Designing a nanobody against a staphylococcal HAD hydrolase family protein

Target, a HAD hydrolase family protein from Staphylococcus: MNLQFVVTDMDGTFLDSQSAFDREAFCRLKVRCEEKGIRFVFCTGKQCDRVVRILNGLEKDTYIVGDSATRIQYNGDNIWPQTFERELGLSLIQRLQQLLGCSQASTIAFGDGLNDVELFNAASIKVAMDNAYPELKRKADLIAKDHNHNGVIHTLNVLLDLEA

Starting nanobody: QVQLVETGGGLVQAGGSLRLSCVASGGTDSIFYMGWFRQAPGKERDFVAGIYVSDGDPYYQDSVKGRFTISRDNAKNTVYLQMNSLKPEDTAVYYCKASLVGPGGTLLANSVWGRGTLVTVSS

The predicted pose of the binder on its target:
Amino acid sequence: MNLQFVVTDMDGTFLDSQSAFDREAFCRLKVRCEEKGIRFVFCTGKQCDRVVRILNGLEKDTYIVGDSATRIQYNGDNIWPQTFERELGLSLIQRLQQLLGCSQASTIAFGDGLNDVELFNAASIKVAMDNAYPELKRKADLIAKDHNHNGVIHTLNVLLDLEA
Amino acid sequence: QVQLVETGGGLVQAGGSLRLSCVASGGTDSIFYMGWFRQAPGKERDFVAGIYVSDGDPYYQDSVKGRFTISRDNAKNTVYLQMNSLKPEDTAVYYCKASLVGPGGTLLANSVWGRGTLVTVSS
């Protein structure tokens, strides 16, 4: 069984306290993931365009779930322009999983806040950042380094290195 | 096949201490992370503490920081949970978990659970 889907919150999770990330490390990780068919999903309560601006070219071939879970953006296109329909009670992440043929069993999720429980519900591996709220940590499978120490990128590299 | 056996549970008064042990056997070279979880009656199983095999970095649930210490003895493939200043709310069955690299180099970690050891903290 292979990992297919990485779902991560932005602020407090993927992004450090300066709203930045290690671009070179992510670029290398992204190549490793693409070679194995692993897709990235960035989740934010903010506008998708903010995530695009921060990633500044590295958002290519990634999914962005933004605008308080009302929009999915992929390569500049709005591929899920849903504002009203929560049919079947599925979250936007779960609908994206269905669209792409990915399952909970192939999904790892990273989060730090109470709103990230929904990301955990879509994943079989639930990773809380060391800076996460205690309630989220309670539900986690693993704790990663905090957001100021590249916890998301580091954890994924550890998992990918164990394959070799 | 990896197997985990927990020991060290028991009855202790509030303010007391216990040390839990988890011995791993079998294909232990595939373990990358070991942790302790606990389940109180009627509750879900909650993360307590974990440790990475590669560098020994420990991580804790906030409610146990400063009271509990996770450590690992690589030579014995054993993980310990030193529990100090115990409180009645620490009463639970404590489970050891090992996260593994799957057969054939799968990316998702497989995991193995111990059968648990009961800790009861009386007021």

The site on the target includes a strand carrying Leu142 and Ile143, a helix carrying Leu159, Leu162 and Glu163, the N-terminus, and a charged stretch from Lys137 to Asp141. The nanobody meets it with its framework and all three binding loops, CDR1 to CDR3. Numbering is sequential along each chain.

All structures and binding effects here are computed predictions, not laboratory measurements. Each variant is built on and compared with the baseline, the best design so far.

What happens with serine in place of Phe32, a CDR1 residue that rests on the target's Leu159 and Leu162? Predicted binding is much weaker. Serine reaches only Leu162, and a small polar group is probably a poor cover for two leucines.

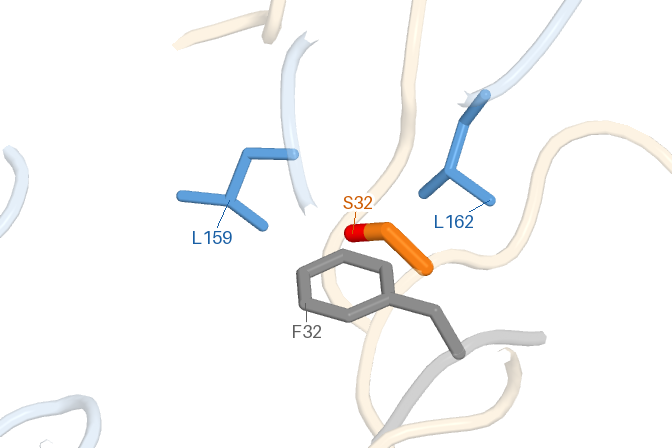
Serine in place of Phe32 near target Leu159 and Leu162, with the old side chain gray, the new one orange and target residues blue. In every panel, a dashed line is a polar contact in that particular model; a bond that most other predictions lack is treated as absent in the text.

How does threonine fare in place of Tyr59, which lies in CDR2 against the target's Asp130 and Ile143? It comes out behind in the prediction. Only the Asp130 contact remains, and the nanobody shifts, losing hydrogen bonds to the backbone of target Arg138 and Ile143. The ring may help hold the pose.

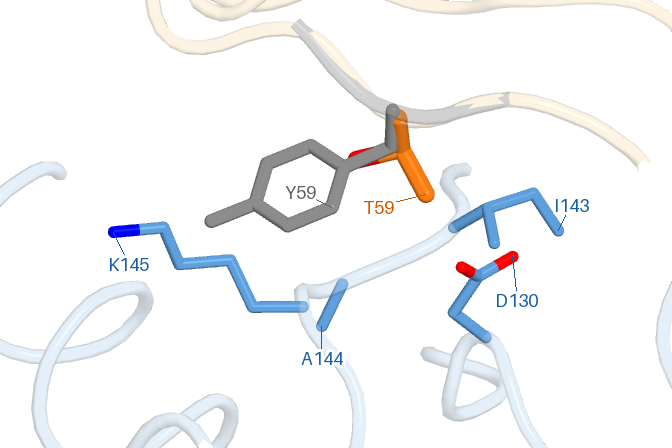
Threonine in place of Tyr59 near target Asp130 and Ile143, with the old binder laid onto the new pose.

What about arginine in place of Tyr33, phenylalanine in place of Tyr52 and isoleucine in place of Val101? The originals, one per loop, respectively touch the target's Leu142, hydrogen-bond to its Ile143 backbone and touch its Leu162. Predicted affinity is far lower. The variant has no reliable placement on the target, so contacts cannot tell which replacement is responsible.

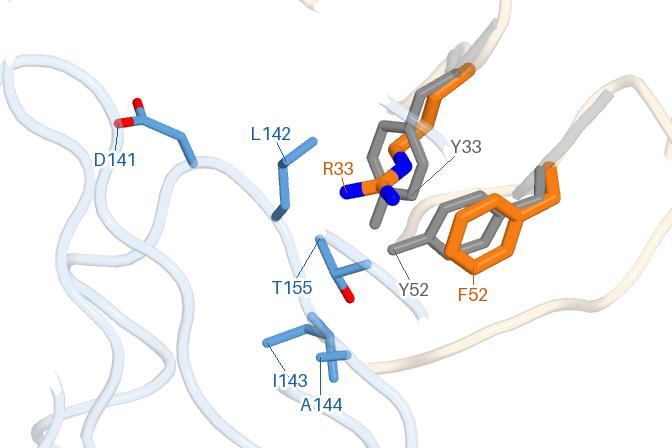
Arginine in place of Tyr33 and phenylalanine in place of Tyr52, laid onto the earlier pose near target Leu142 and Ile143.

What does asparagine do in place of Tyr59, the neighbor of target Asp130 and Ile143? It is predicted to be very harmful. Asparagine keeps only Ile143. Like threonine, it seems too small to span both residues.

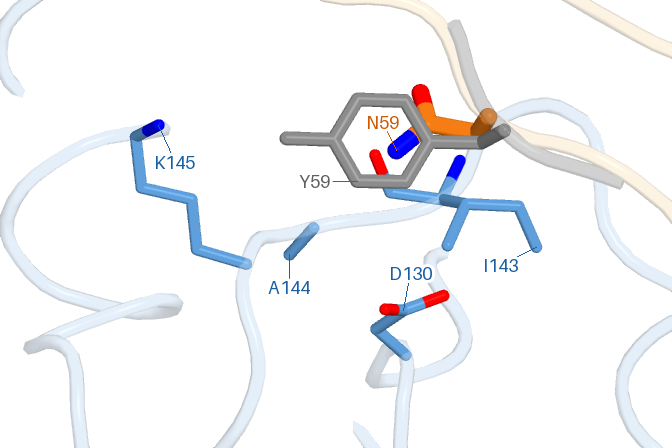
Asparagine in place of Tyr59 near target Asp130 and Ile143.

What follows from arginine in place of Pro103, a CDR3 residue with no lasting target contact? Predicted affinity is higher, and this becomes the baseline. Arginine lies against the target's Glu163, where a positive charge plausibly helps, though no salt bridge is seen. The nanobody's Phe32, Phe47 and Tyr52 also gain nonpolar contacts, while Tyr52 loses its bond to target Ile143.

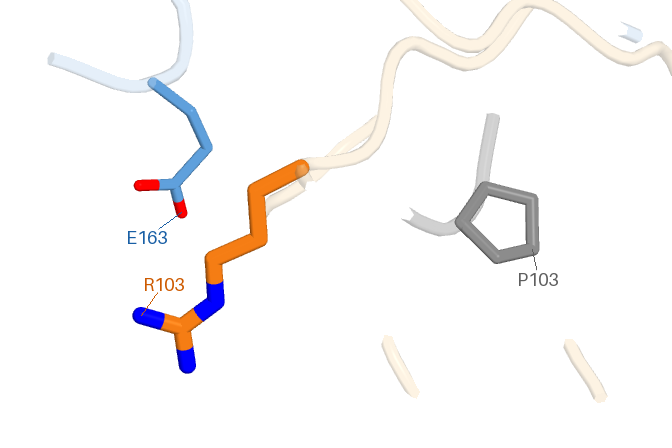
Arginine in place of Pro103 near target Glu163, with the old binder laid onto the new pose.

How does the design respond to serine in place of Asp29, valine in place of Leu108 and arginine in place of Asn110? Asp29 in CDR1 grazes the target's Leu162, while in CDR3 Leu108 rests on its Asn2 and Asn110 brushes its Met1. Predicted binding is weaker. Valine keeps Asn2, but the other two make no stable contact, and the nanobody's Phe47 and Tyr52 lose packing. No one replacement can be blamed.

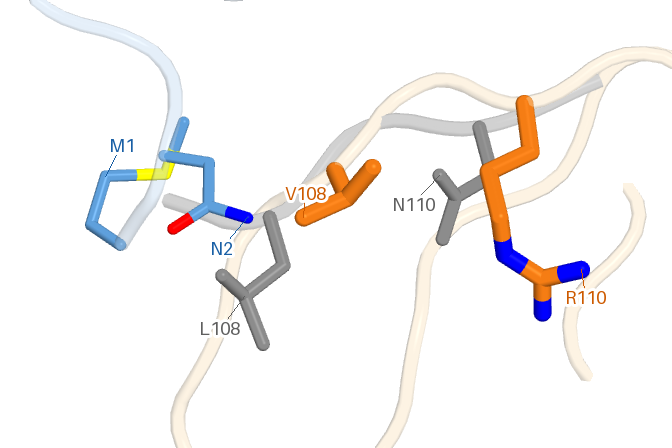
Valine in place of Leu108 and arginine in place of Asn110 near target Met1 and Asn2.

What is the effect of leucine in place of Ser111, a CDR3 residue that makes no regular contact with the target? The replacement is predicted to be harmful. Leucine only skims target Ile125 and Asp141, while the nanobody's Phe32, Phe47 and Tyr52 each lose a contact. The added bulk may unsettle more packing than it supplies.

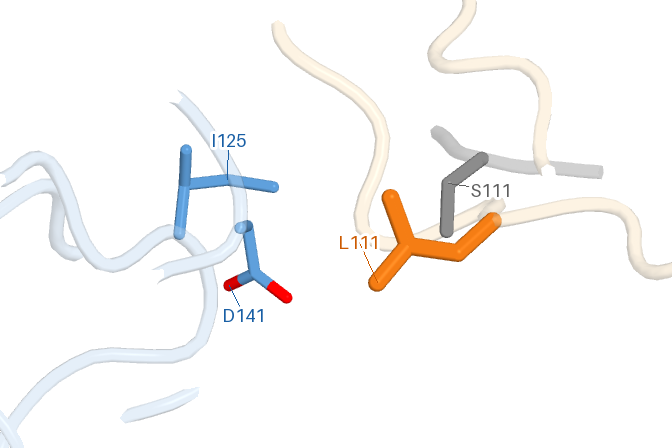
Leucine in place of Ser111 near target Ile125 and Asp141.

Where does threonine in place of Leu108, which leans on the target's Asn2, leave the design? It comes out far behind in the prediction. Threonine just grazes target Ile125, and the nanobody's Tyr33 and Phe37 lose contacts with target Ile143 and Asp141. In this version of the loop, leucine may steady the wider interface.

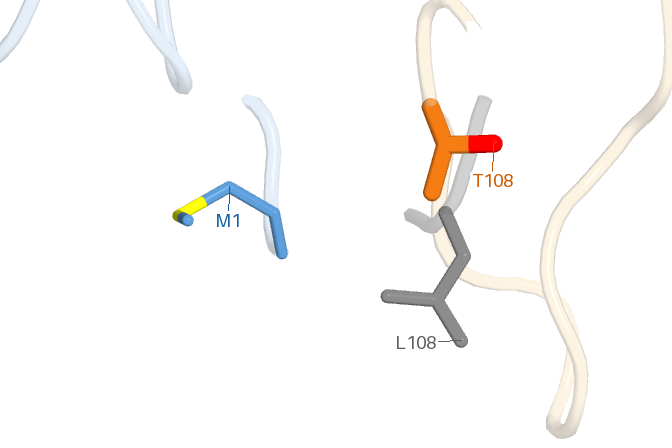
Threonine in place of Leu108 near target Met1, with the old binder laid onto the new pose.

What does isoleucine do on its own in place of Val101, which now sits on the target's Leu159 and Leu162? Predicted affinity is much lower. Isoleucine trades Leu159 for Glu163, and the framework loses contacts with target Arg138 and Asp141. The space seems too tight for one more carbon.

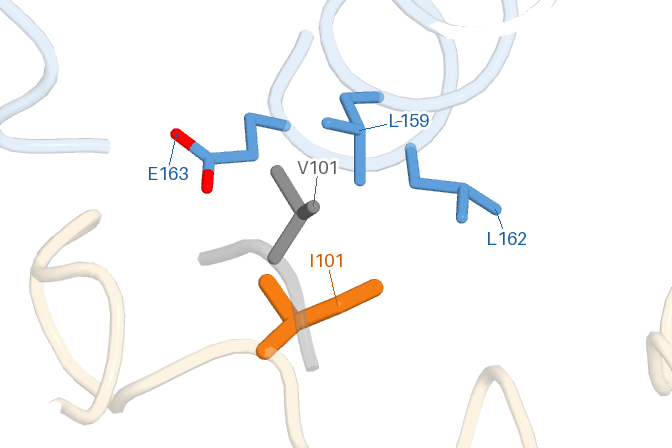
Isoleucine in place of Val101 near target Leu159, Leu162 and Glu163.

How about tryptophan in place of Tyr52, which now touches the target's Ala144, His154 and Val158 and hydrogen-bonds to its Thr155? Predicted binding is stronger, making this the baseline. Tryptophan covers target Leu142, Ala144, Thr155 and Val158 and bonds to the Ile143 backbone. Its larger ring probably bridges strand and helix better while still donating a hydrogen bond.

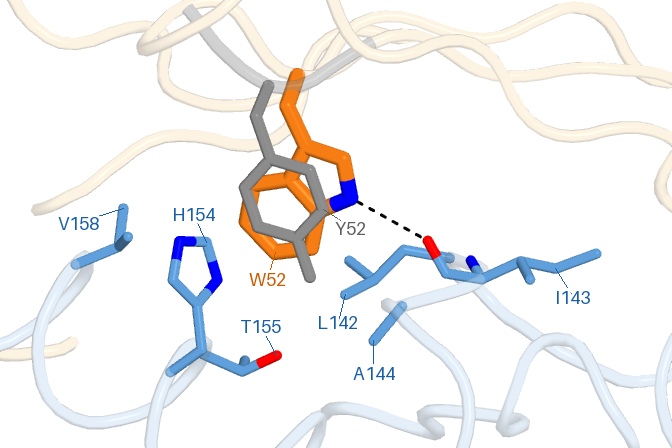
Tryptophan in place of Tyr52 among target Leu142, Ile143, Ala144, Thr155 and Val158.

What comes of valine in place of Phe32, serine in place of Tyr33 and isoleucine in place of Ala109? Phe32 covers the target's Leu142, Leu159 and Leu162, Tyr33 touches its Leu142 and bonds to its Ile143 backbone, and Ala109 in CDR3 meets its Ile125. Predicted affinity is lower. Isoleucine adds target Asp141 and Leu142, but valine keeps only Leu162, serine hardly reaches Leu142, and the pose shifts. Losing two rings may outweigh the new packing.

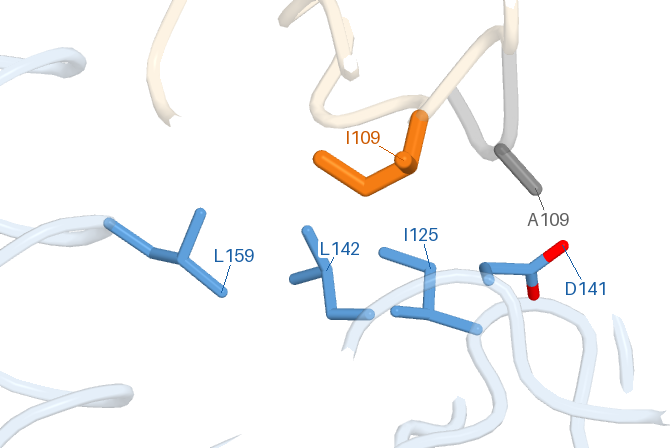
Isoleucine in place of Ala109 near target Ile125, Asp141 and Leu142, with the old binder laid onto the new pose.

What about aspartate in place of Tyr33, serine in place of Thr106 and isoleucine in place of Ala109? Tyr33 holds the target's Leu142 and Ile143, Thr106 in CDR3 touches its Asn2, and Ala109 its Ile125. The variant comes out behind in the prediction. Isoleucine gains packing on target Met1 and Leu3 and a backbone bond to Met1, while serine makes only light contacts. Aspartate loses the Ile143 bond and puts a charge against Leu142, a possible cause.

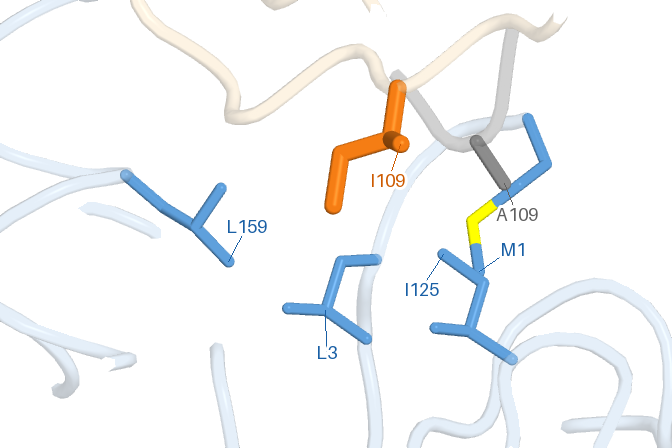
Isoleucine in place of Ala109 near target Met1, Leu3 and Ile125, with the old binder laid onto the new pose.

What happens with serine in place of Thr106, threonine in place of Leu108 and isoleucine in place of Ala109? The originals touch the target's Asn2, Met1 and Ile125, respectively. This variant comes out ahead in the prediction and becomes the baseline. Serine and threonine touch only lightly, but isoleucine packs against target Ile125 and Leu159 and forms a backbone bond with Met1. The backbone of the nanobody's Gly105 also bonds to target Lys36 and Glu163. Threonine at 108 was predicted to be harmful alone on an earlier baseline, so the loop probably benefits from the combination.

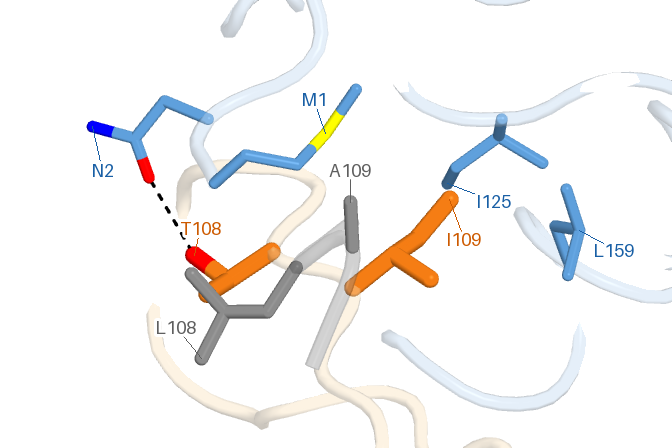
Isoleucine in place of Ala109 and threonine in place of Leu108 near target Met1, Asn2, Ile125 and Leu159, with the old binder laid onto the new pose.

How does asparagine fare in place of Ser106, which brushes the target's Asn2 and Glu163? Predicted affinity is about the same, so serine stays. Asparagine rests against Asn2, a contact that apparently adds little.

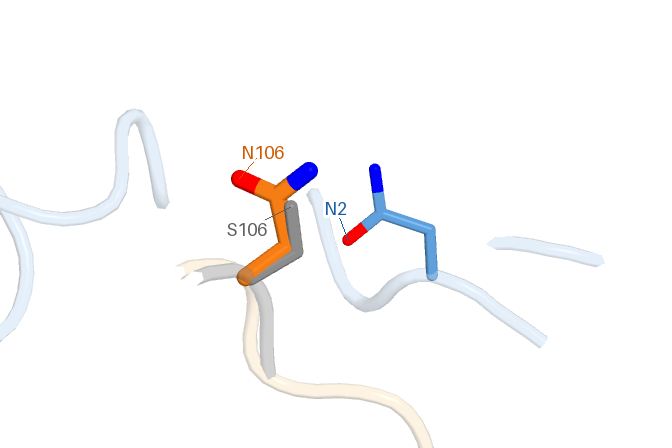
Asparagine in place of Ser106 near target Asn2.

What results from tyrosine in place of Phe32, tryptophan in place of Tyr59 and leucine in place of Ile109? Phe32 covers three target leucines, Tyr59 spans the target's Asp130 and Ile143 to Lys145, and Ile109 meets its Met1, Ile125 and Leu159. Predicted binding is weaker. Tryptophan loses target Ala144 and leucine adds Leu3, but the contacts change too little to explain the result.

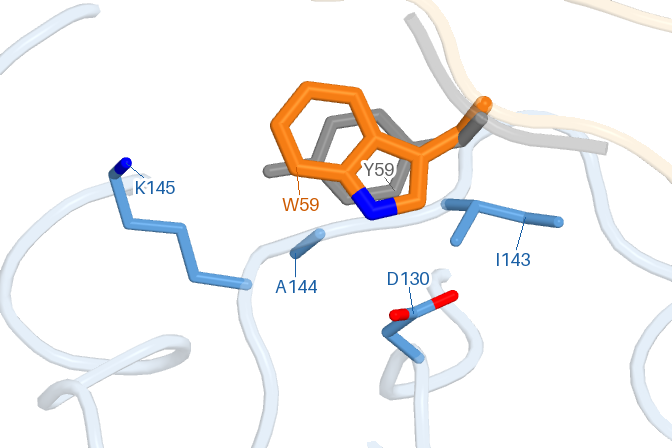
Tryptophan in place of Tyr59 near target Asp130, Ile143, Ala144 and Lys145.

And aspartate in place of Ser106, beside the target's Asn2 and Glu163? It is predicted to be harmless but no gain, and serine stays. Aspartate also rests on Asn2, suggesting that this position accepts various small polar side chains.

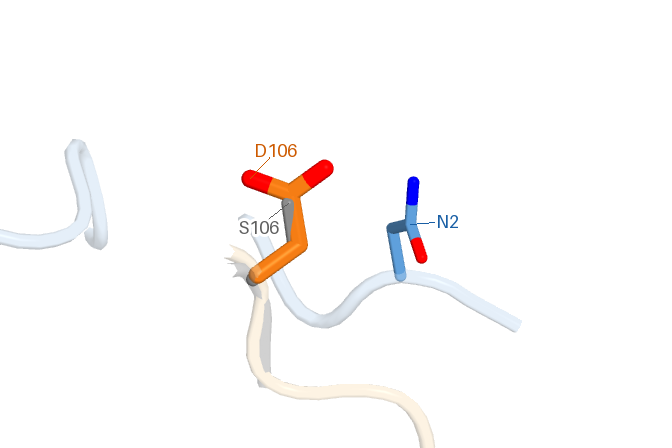
Aspartate in place of Ser106 near target Asn2.

What is the effect of asparagine in place of Phe32, asparagine in place of Asp55 and leucine in place of Val101? Phe32 and Val101 share the target's Leu159 and Leu162, and Asp55 in CDR2 forms a salt bridge with its Lys145. Predicted affinity is far lower. The salt bridge disappears, and positions 32 and 101 keep only Leu162. Both losses of packing echo earlier variants, though the three effects cannot be separated.

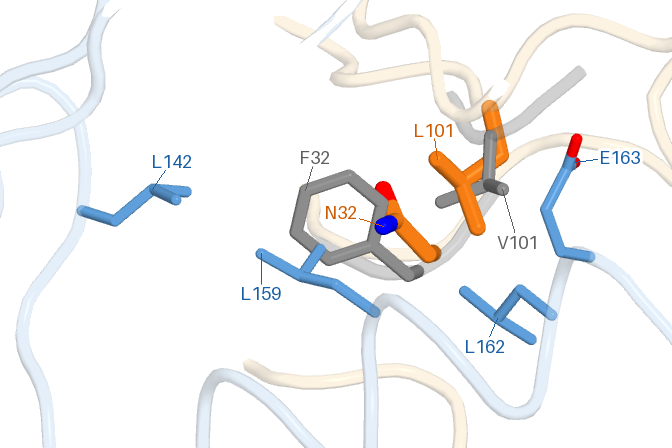
Leucine in place of Val101 and asparagine in place of Phe32 near target Leu142, Leu159, Leu162 and Glu163.

What does glycine do in place of Ser99, a CDR3 residue in slight contact with the target's Leu142? Predicted binding is essentially unchanged, and the baseline stands. Glycine makes no lasting contact, so the serine side chain probably contributes little.

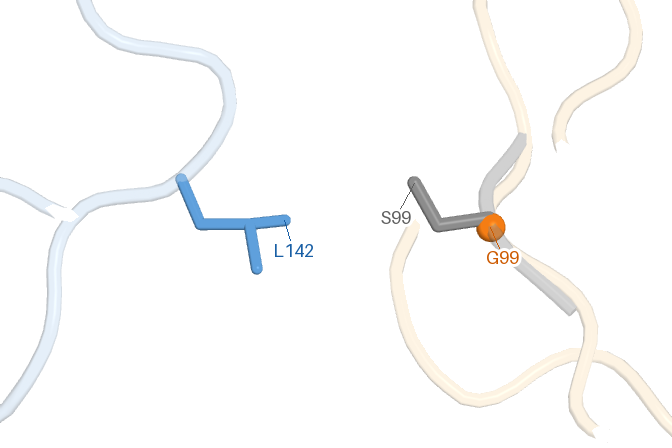
Glycine in place of Ser99 near target Leu142.

The best design overall carries Trp52, Arg103, Ser106, Thr108 and Ile109. It comes out far ahead of the start in the prediction, with a confidently modelled interface.

Final nanobody: QVQLVETGGGLVQAGGSLRLSCVASGGTDSIFYMGWFRQAPGKERDFVAGIWVSDGDPYYQDSVKGRFTISRDNAKNTVYLQMNSLKPEDTAVYYCKASLVGRGGSLTINSVWGRGTLVTVSS

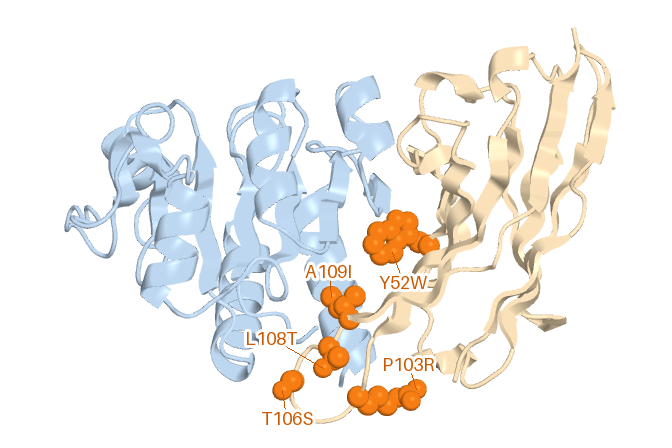
The whole final complex, with the target pale blue, the binder pale orange and side chains that differ from the start as orange spheres.

Against this target, the predictions favor well-fitted nonpolar cover for its Leu142, Leu159 and Leu162, supplied by the nanobody's Phe32, Tyr33 and compact Val101. Along the target's strand they favor large rings, Trp52 and Tyr59. In CDR3 they favor Ile109 against target Ile125, together with Ser106 and Thr108, while Leu107 and Ile109 make backbone bonds to the target's N-terminus. Arginine is preferred to proline at 103, although it keeps no steady contact in the final model.

The best design also keeps the nanobody's Phe47 bonded to the target's Arg138 backbone, and pairs its Glu44, Asp55, Asp57, Asp62 and Lys97 with opposite charges on the target, though none of these is tested alone. Nanobody positions 99 and 106 tolerate the small side chains tried. The predictions argue against small polar residues at 32 or 59, extra bulk at 101 or 111, and threonine at 108 without its accompanying replacements.